The surface covered by the binder was a mostly helical face of the putative O-methyltransferase MdmC from Brochothrix, where a few aromatic and aliphatic side chains lay among many charged and polar ones. The binder was a 71-residue miniprotein with three helices. All structures and binding effects described here were computed, and none was measured.

Target sequence: MSEFNLTKKYIEETCSYEPDFFNQIRDSIIAAGINEMSIDADSAQFLRVLLKTTGAKNVLELGTLGGYSAILFASIIPATGHVTTIDNDVRYQPLSQGNAEKTGYKDKITFICNDGLKAMEQLASEGATFDFFFIDAAKNSYINYYEWALSMAKPGAMIVADNTLWKGEVPDPDKTSNPIRAMRRFNEYVSQDERVDVIITTTGDGMTLARVK

Starting binder: SKLAEFMKKYLKKLAKIYKNFGDNYNDDEDDELDKMDEKLSAADRKKANKKIRLLFKARVEERERLEKEAQ

Predicted structure:
Amino acid sequence: MSEFNLTKKYIEETCSYEPDFFNQIRDSIIAAGINEMSIDADSAQFLRVLLKTTGAKNVLELGTLGGYSAILFASIIPATGHVTTIDNDVRYQPLSQGNAEKTGYKDKITFICNDGLKAMEQLASEGATFDFFFIDAAKNSYINYYEWALSMAKPGAMIVADNTLWKGEVPDPDKTSNPIRAMRRFNEYVSQDERVDVIITTTGDGMTLARVK
Amino acid sequence: SKLAEFMKKYLKKLAKIYKNFGDNYNDDEDDELDKMDEKLSAADRKKANKKIRLLFKARVEERERLEKEAQ
Repeated sequence: MSEFNLTKKYIEETCSYEPDFFNQIRDSIIAAGINEMSIDADSAQFLRVLLKTTGAKNVLELGTLGGYSAILFASIIPATGHVTTIDNDVRYQPLSQGNAEKTGYKDKITFICNDGLKAMEQLASEGATFDFFFIDAAKNSYINYYEWALSMAKPGAMIVADNTLWKGEVPDPDKTSNPIRAMRRFNEYVSQDERVDVIITTTGDGMTLARVK
Repeated sequence: SKLAEFMKKYLKKLAKIYKNFGDNYNDDEDDELDKMDEKLSAADRKKANKKIRLLFKARVEERERLEKEAQ
């Protein structure tokens, strides 16, 4: 078992409890015949601690799927907070909204079914602002998502991009697949950006965190 | 030089991909840009990233201008 797999397993077993309802969300995706791609329990626990630490109230997410992370964020932010989540696949609408209804969080979540970049541009044109962003959609669009997020970010906002190390393949110079190259380009783009303070963590498949100055 | 020609081709492709920021997404062109990007020096990549920021700013400014004209 790789060092990455041993570390991830240890973290999941030690401090990454997953309430039963979140497993039910995973089951609902599988039952719909769709690949289950929600964040893992270690990433969920990391985001819980990060979101509480930032005190964020208004969250924008790209990549709704079955609603796992949107519902997670809604359960963490203050009663006055709100989650906006975007997915372009209409098949997920009844899954994510149904899951949100079962938890009682549906009123704290706005679901947008549209292309992620079109939705972000529309939100920006409406003067929307957010203090926490979670990017977990098309890898080749990460720079585009990041720029739209910055345009709607309050000072001190957190921009989180998921899957930015691909289980250690991104740093391996012998790995040259298209998603790996996209993540290298994104990580370098953000790391050179003087508008943010940046770190890349090894949580999950890698998360790039950018705190807006 | 060969480097100068490569950089011109790269910047032209970069401008095509990032001009619209999502209007006409093309996976094949994005993959080709990523392959070219890996051949750049750190200094040239910084120049390219600055270009991307300028393209984004221009798109936002053009949208704002068009919205005012519609009033």

Each trial made substitutions in the template, meaning the best design up to that point, and was judged against it.

Trial 1 made Y18→Q/N49→I. In the binder's first helix, Y18 had rested against target I143, while N49 in the third helix lay on target Y189 and hydrogen-bonded to Q192. The variant was predicted to bind worse and could not be placed reliably on the target. Losing either the ring or the hydrogen-bonding amide might have been responsible.

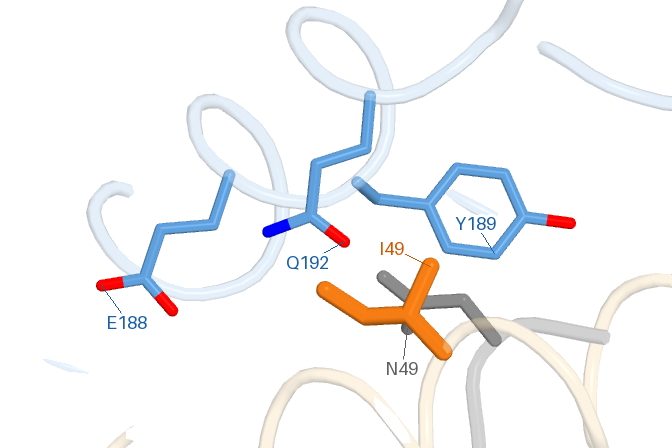
N49→I beside target E188, Y189 and Q192, with the old side chain gray, the new one orange and target residues blue. Each close-up shows one of several predicted models, with close polar atoms joined by dashes; a bond that most other predictions lack is treated as absent in the text.

Trial 2, G22→I/R53→S, replaced a loop glycine that grazed target N144 and a third-helix arginine that lay against target Y189 and D193, near R195. The calculation disfavored the pair and gave no dependable binding mode. Serine probably lacked the reach of arginine, though a branched residue could also have strained the loop.

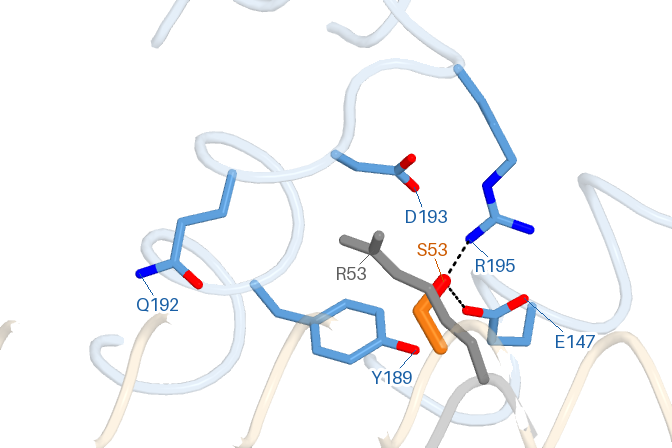
R53→S with target E147, Y189, Q192, D193 and R195.

In trial 3, F56→Y/R63→A altered the third helix, where F56 had leaned on target E147 and R63 had formed a salt bridge with target E121. The modelled interaction got weaker. With the complex poorly defined, the two effects could not be separated.

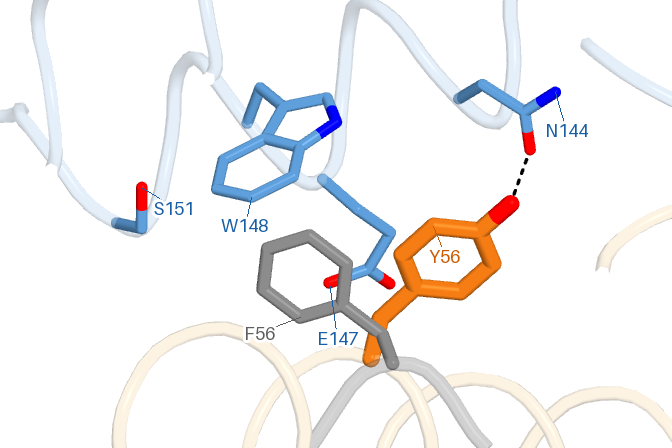
F56→Y among target N144, E147, W148 and S151.

Trial 4 combined E38→I/K46→Q. Second-helix E38 had been salt-bridged to target R181, and third-helix K46 had touched target Q192. Together the substitutions were predicted to diminish binding, and the binder's position became uncertain. Removing the acid opposite an arginine was a plausible cause.

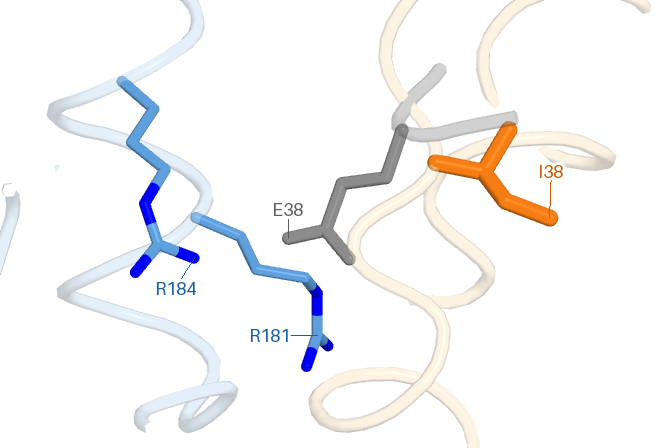
E38→I near target R181 and R184.

Trial 5, E38→Q/F56→V, neutralized that same partner of target R181 and removed the ring beside target E147. This was predicted to be damaging, and no trustworthy complex emerged. The missing charge, the smaller packing surface or both may have mattered.

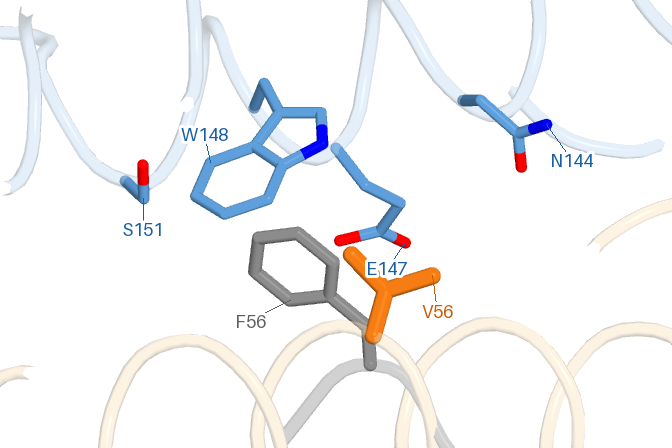
F56→V facing target N144, E147, W148 and S151.

Trial 6 made only Y10→F, at a first-helix position without a consistent target contact. It was predicted to bind worse and lost its defined placement. The contacts did not explain this, although such sensitivity suggested that the starting complex was only marginally settled.

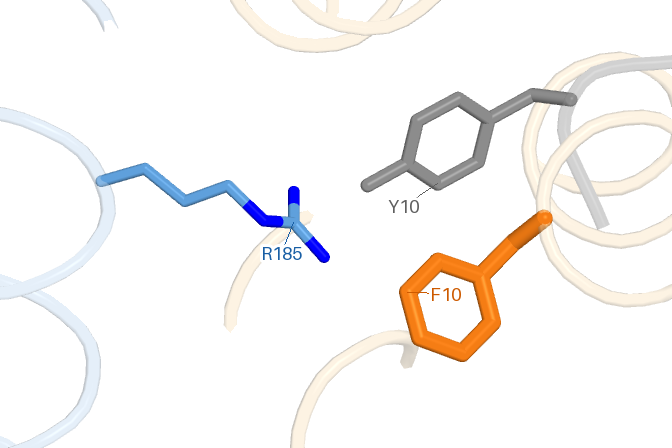
Y10→F shown with target R185.

In trial 7, D31→Y/F56→Y changed a second-helix aspartate that brushed target N178 and R181, along with the phenylalanine on target E147. The combination was disfavored by the calculation. No reliable structure showed whether either tyrosine could be accommodated.

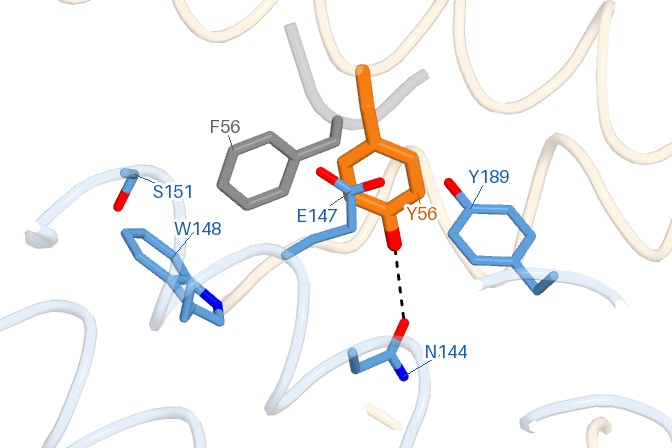
F56→Y with target N144, E147, W148, S151 and Y189.

Trial 8 introduced K35→W in the second helix, where the lysine had only skimmed target R181. Predicted binding diminished, and the docking was unresolved. The bulky indole may have crowded this polar patch, but the slight original contact offered little evidence.

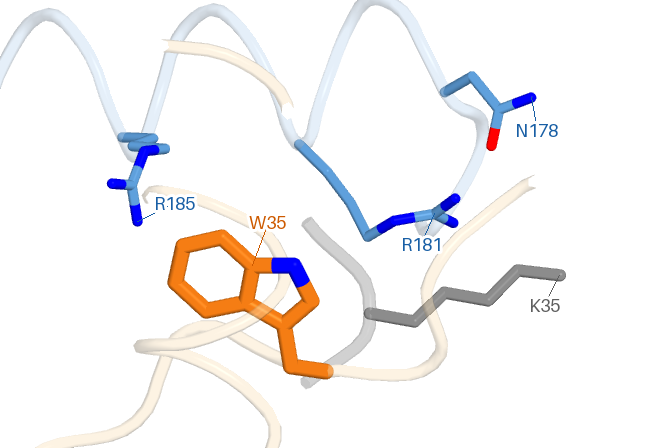
K35→W near target N178, R181 and R185.

Trial 9 tested F56→Y alone, adding a hydroxyl to the ring that lay against target E147. This single substitution was predicted to be damaging, again without a credible pose. The site perhaps had no room or suitable partner for the hydroxyl, which could also have accounted for trials 3 and 7.

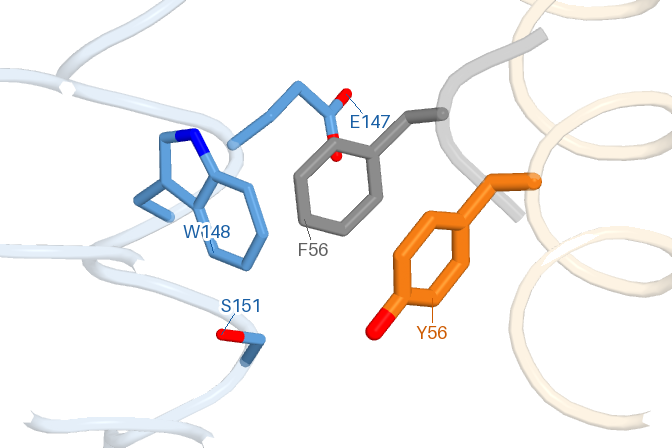
F56→Y beside target E147, W148 and S151.

Trial 10, Y18→M/D27→G, replaced the tyrosine on target I143 and a second-helix aspartate at the fringe of target N140. The modelled interaction got weaker and its geometry became unclear. Methionine may have been a poor stand-in for the ring, or glycine may have loosened the helix. The starting design remained the template.

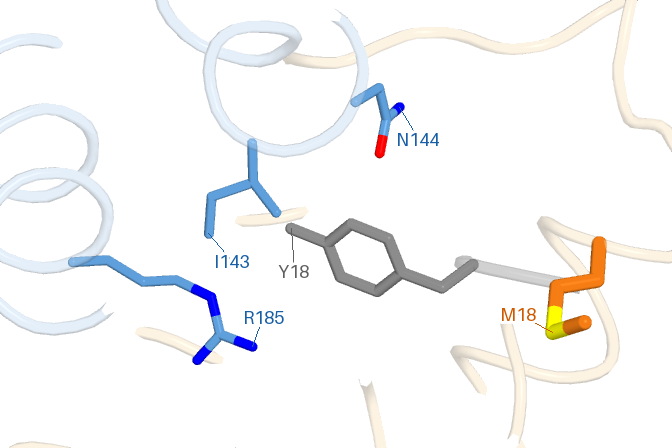
Y18→M with target I143, N144 and R185.

Trial 11 made F21→Y/E64→R. Loop residue F21 had rested on target N144, whereas third-helix E64 had no persistent partner. The variant was predicted to bind better and became the template. Y21 now lay against target L117 and K118 and hydrogen-bonded to E121, while R64 bonded to the backbone of target S151. Elsewhere, binder K13 gained a hydrogen bond to the target backbone at N140, and binder I17 and Y18 met target L117 and E121, respectively. The new polar anchors probably helped settle the binder, though neither substitution was tested alone.

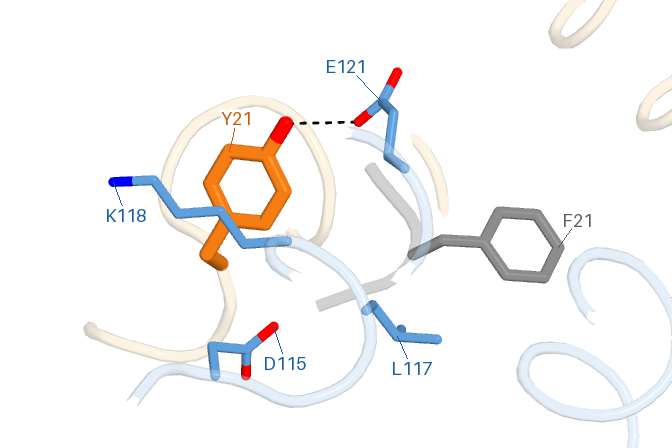
F21→Y among target D115, L117, K118 and E121.

Trial 12 reversed a charge with R53→E. In this template, R53 touched target Y189, D193 and the like-charged R195, forming a salt bridge with D193 and a hydrogen bond to the Y189 backbone. The variant was predicted to bind far worse, with no convincing placement. Like serine earlier, glutamate could not pair with D193, and it probably added repulsion that outweighed any attraction to R195.

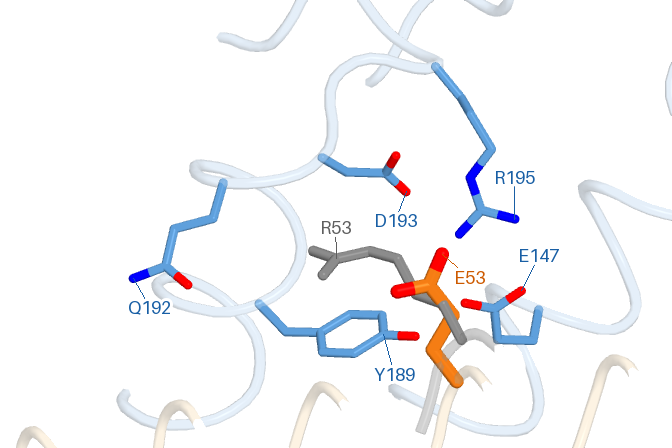
R53→E with target E147, Y189, Q192, D193 and R195.

In trial 13, F6→H/F56→Y changed a first-helix residue that just reached target R185 and the ring now resting on target N144 and E147. The calculation strongly disfavored it and left the complex ill defined. This agreed with the earlier behavior of tyrosine at 56, although the histidine could have contributed.

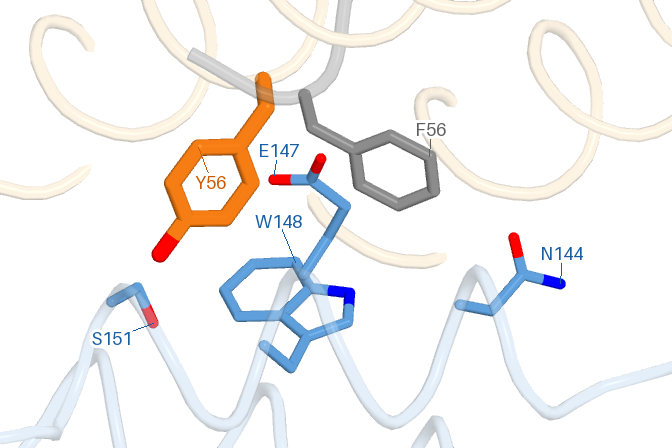
F56→Y against target N144, E147, W148 and S151.

Trial 14 made D37→Y in the second helix, where the aspartate had formed a salt bridge with target R185. The substitution was predicted to boost binding greatly and was carried forward. Y37 packed against target R185 and E188 and hydrogen-bonded to E188, while binder D34 took over the salt bridge to R185. Binder Y18 also gained a hydrogen bond to target N144. In exchange, binder K13 left target N140 and came near the like-charged R185, binder I17 lost target L117, and binder D31 lost a salt bridge to target R181. The likely gain was a broad aromatic contact made while R185 still kept an acidic partner.

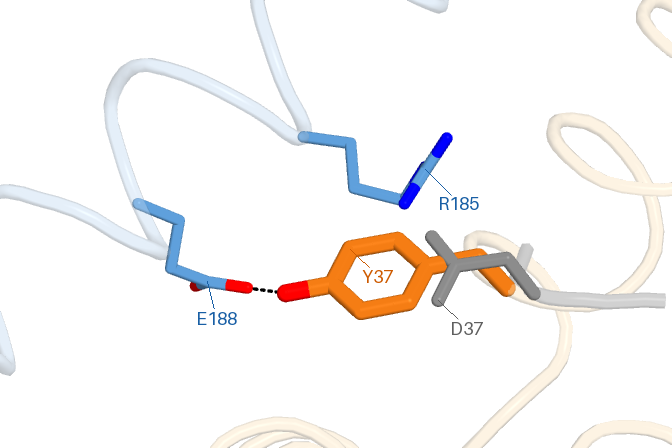
D37→Y beside target R185 and E188.

Trial 15, D27→E/R63→A, lengthened an acid that lightly touched target N140 and N178 and removed the arginine paired with target E121. The pair was predicted to be advantageous and entered the template. Neither new residue made more than glancing contact, and binder R59 also lost its salt bridge to target E121. However, binder Y18 now reached target L117, and binder Y25 lay against and hydrogen-bonded to target D115. The benefit may therefore have come indirectly, through a shift in how the binder sat.

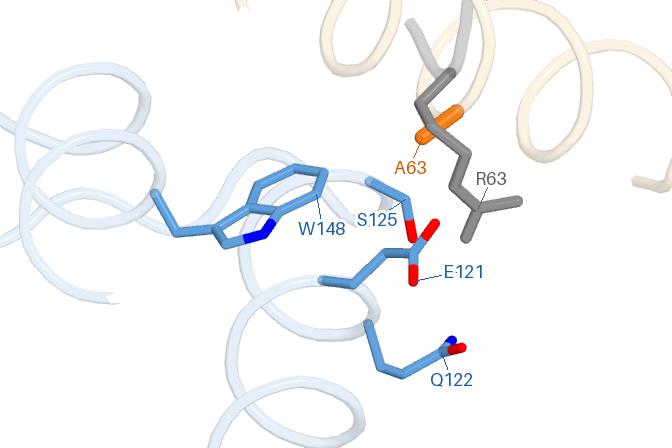
R63→A with target E121, Q122, S125 and W148.

Trial 16 made Y25→M/D30→V. Loop residue Y25 had contacted target D115 and L117, hydrogen-bonding to the former, and second-helix D30 had hydrogen-bonded to target N140. The modelled interaction got weaker, so the template was kept. M25 only grazed target N140 and S141, and V30 touched N140 without a hydrogen bond. Binder D34 also lost contact with target A182. Binder R59 regained its salt bridge to target E121 and binder K13 no longer lay close to target R185, but these changes apparently did not offset the lost hydrogen bonds and packing.

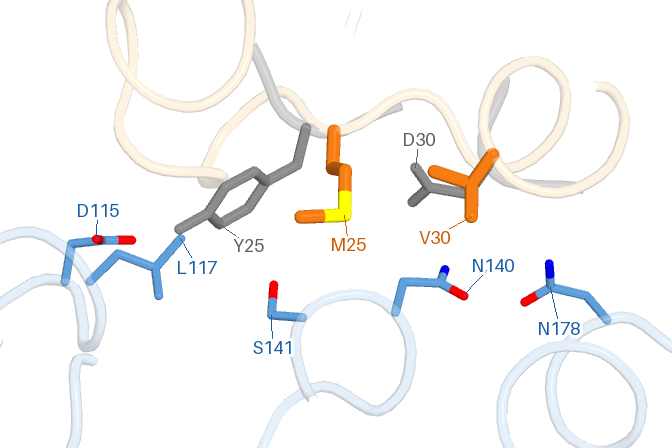
Y25→M/D30→V with target D115, L117, N140, S141 and N178.

The best design overall came from trial 15 and carried F21→Y/D27→E/D37→Y/R63→A/E64→R. It was predicted to bind far better than the start, with a confidently modelled interface.

Final binder: SKLAEFMKKYLKKLAKIYKNYGDNYNEDEDDELDKMYEKLSAADRKKANKKIRLLFKARVEEARRLEKEAQ

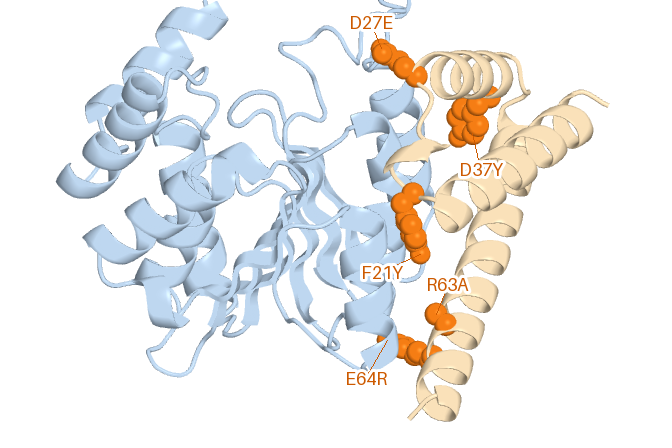
The final complex, with the target pale blue, the binder pale orange and side chains differing from the start as orange spheres.

On this target, the predictions favored tyrosines that could both pack and hydrogen-bond. The clearest case was binder Y37 against target R185 and E188. Binder Y18, Y21 and Y25 played a similar part around target L117, although they were only varied in pairs with other positions. The preferred design also set binder D34 and E38 against the target's R181, R184 and R185, binder D30 against target N140, and binder R64 against the target backbone at A124 and S151. Along the third helix, the calculation preferred arginine at 53 beside target Y189 and D193 and phenylalanine at 56 beside target N144 and E147, while the salt bridge from 63 appeared dispensable. The predictions argued most directly against an acid at 53, tyrosine at 56, tryptophan at 35 and phenylalanine at 10, and more tentatively against removing the charge at 38 or the hydrogen-bonding groups at 25, 30 and 49.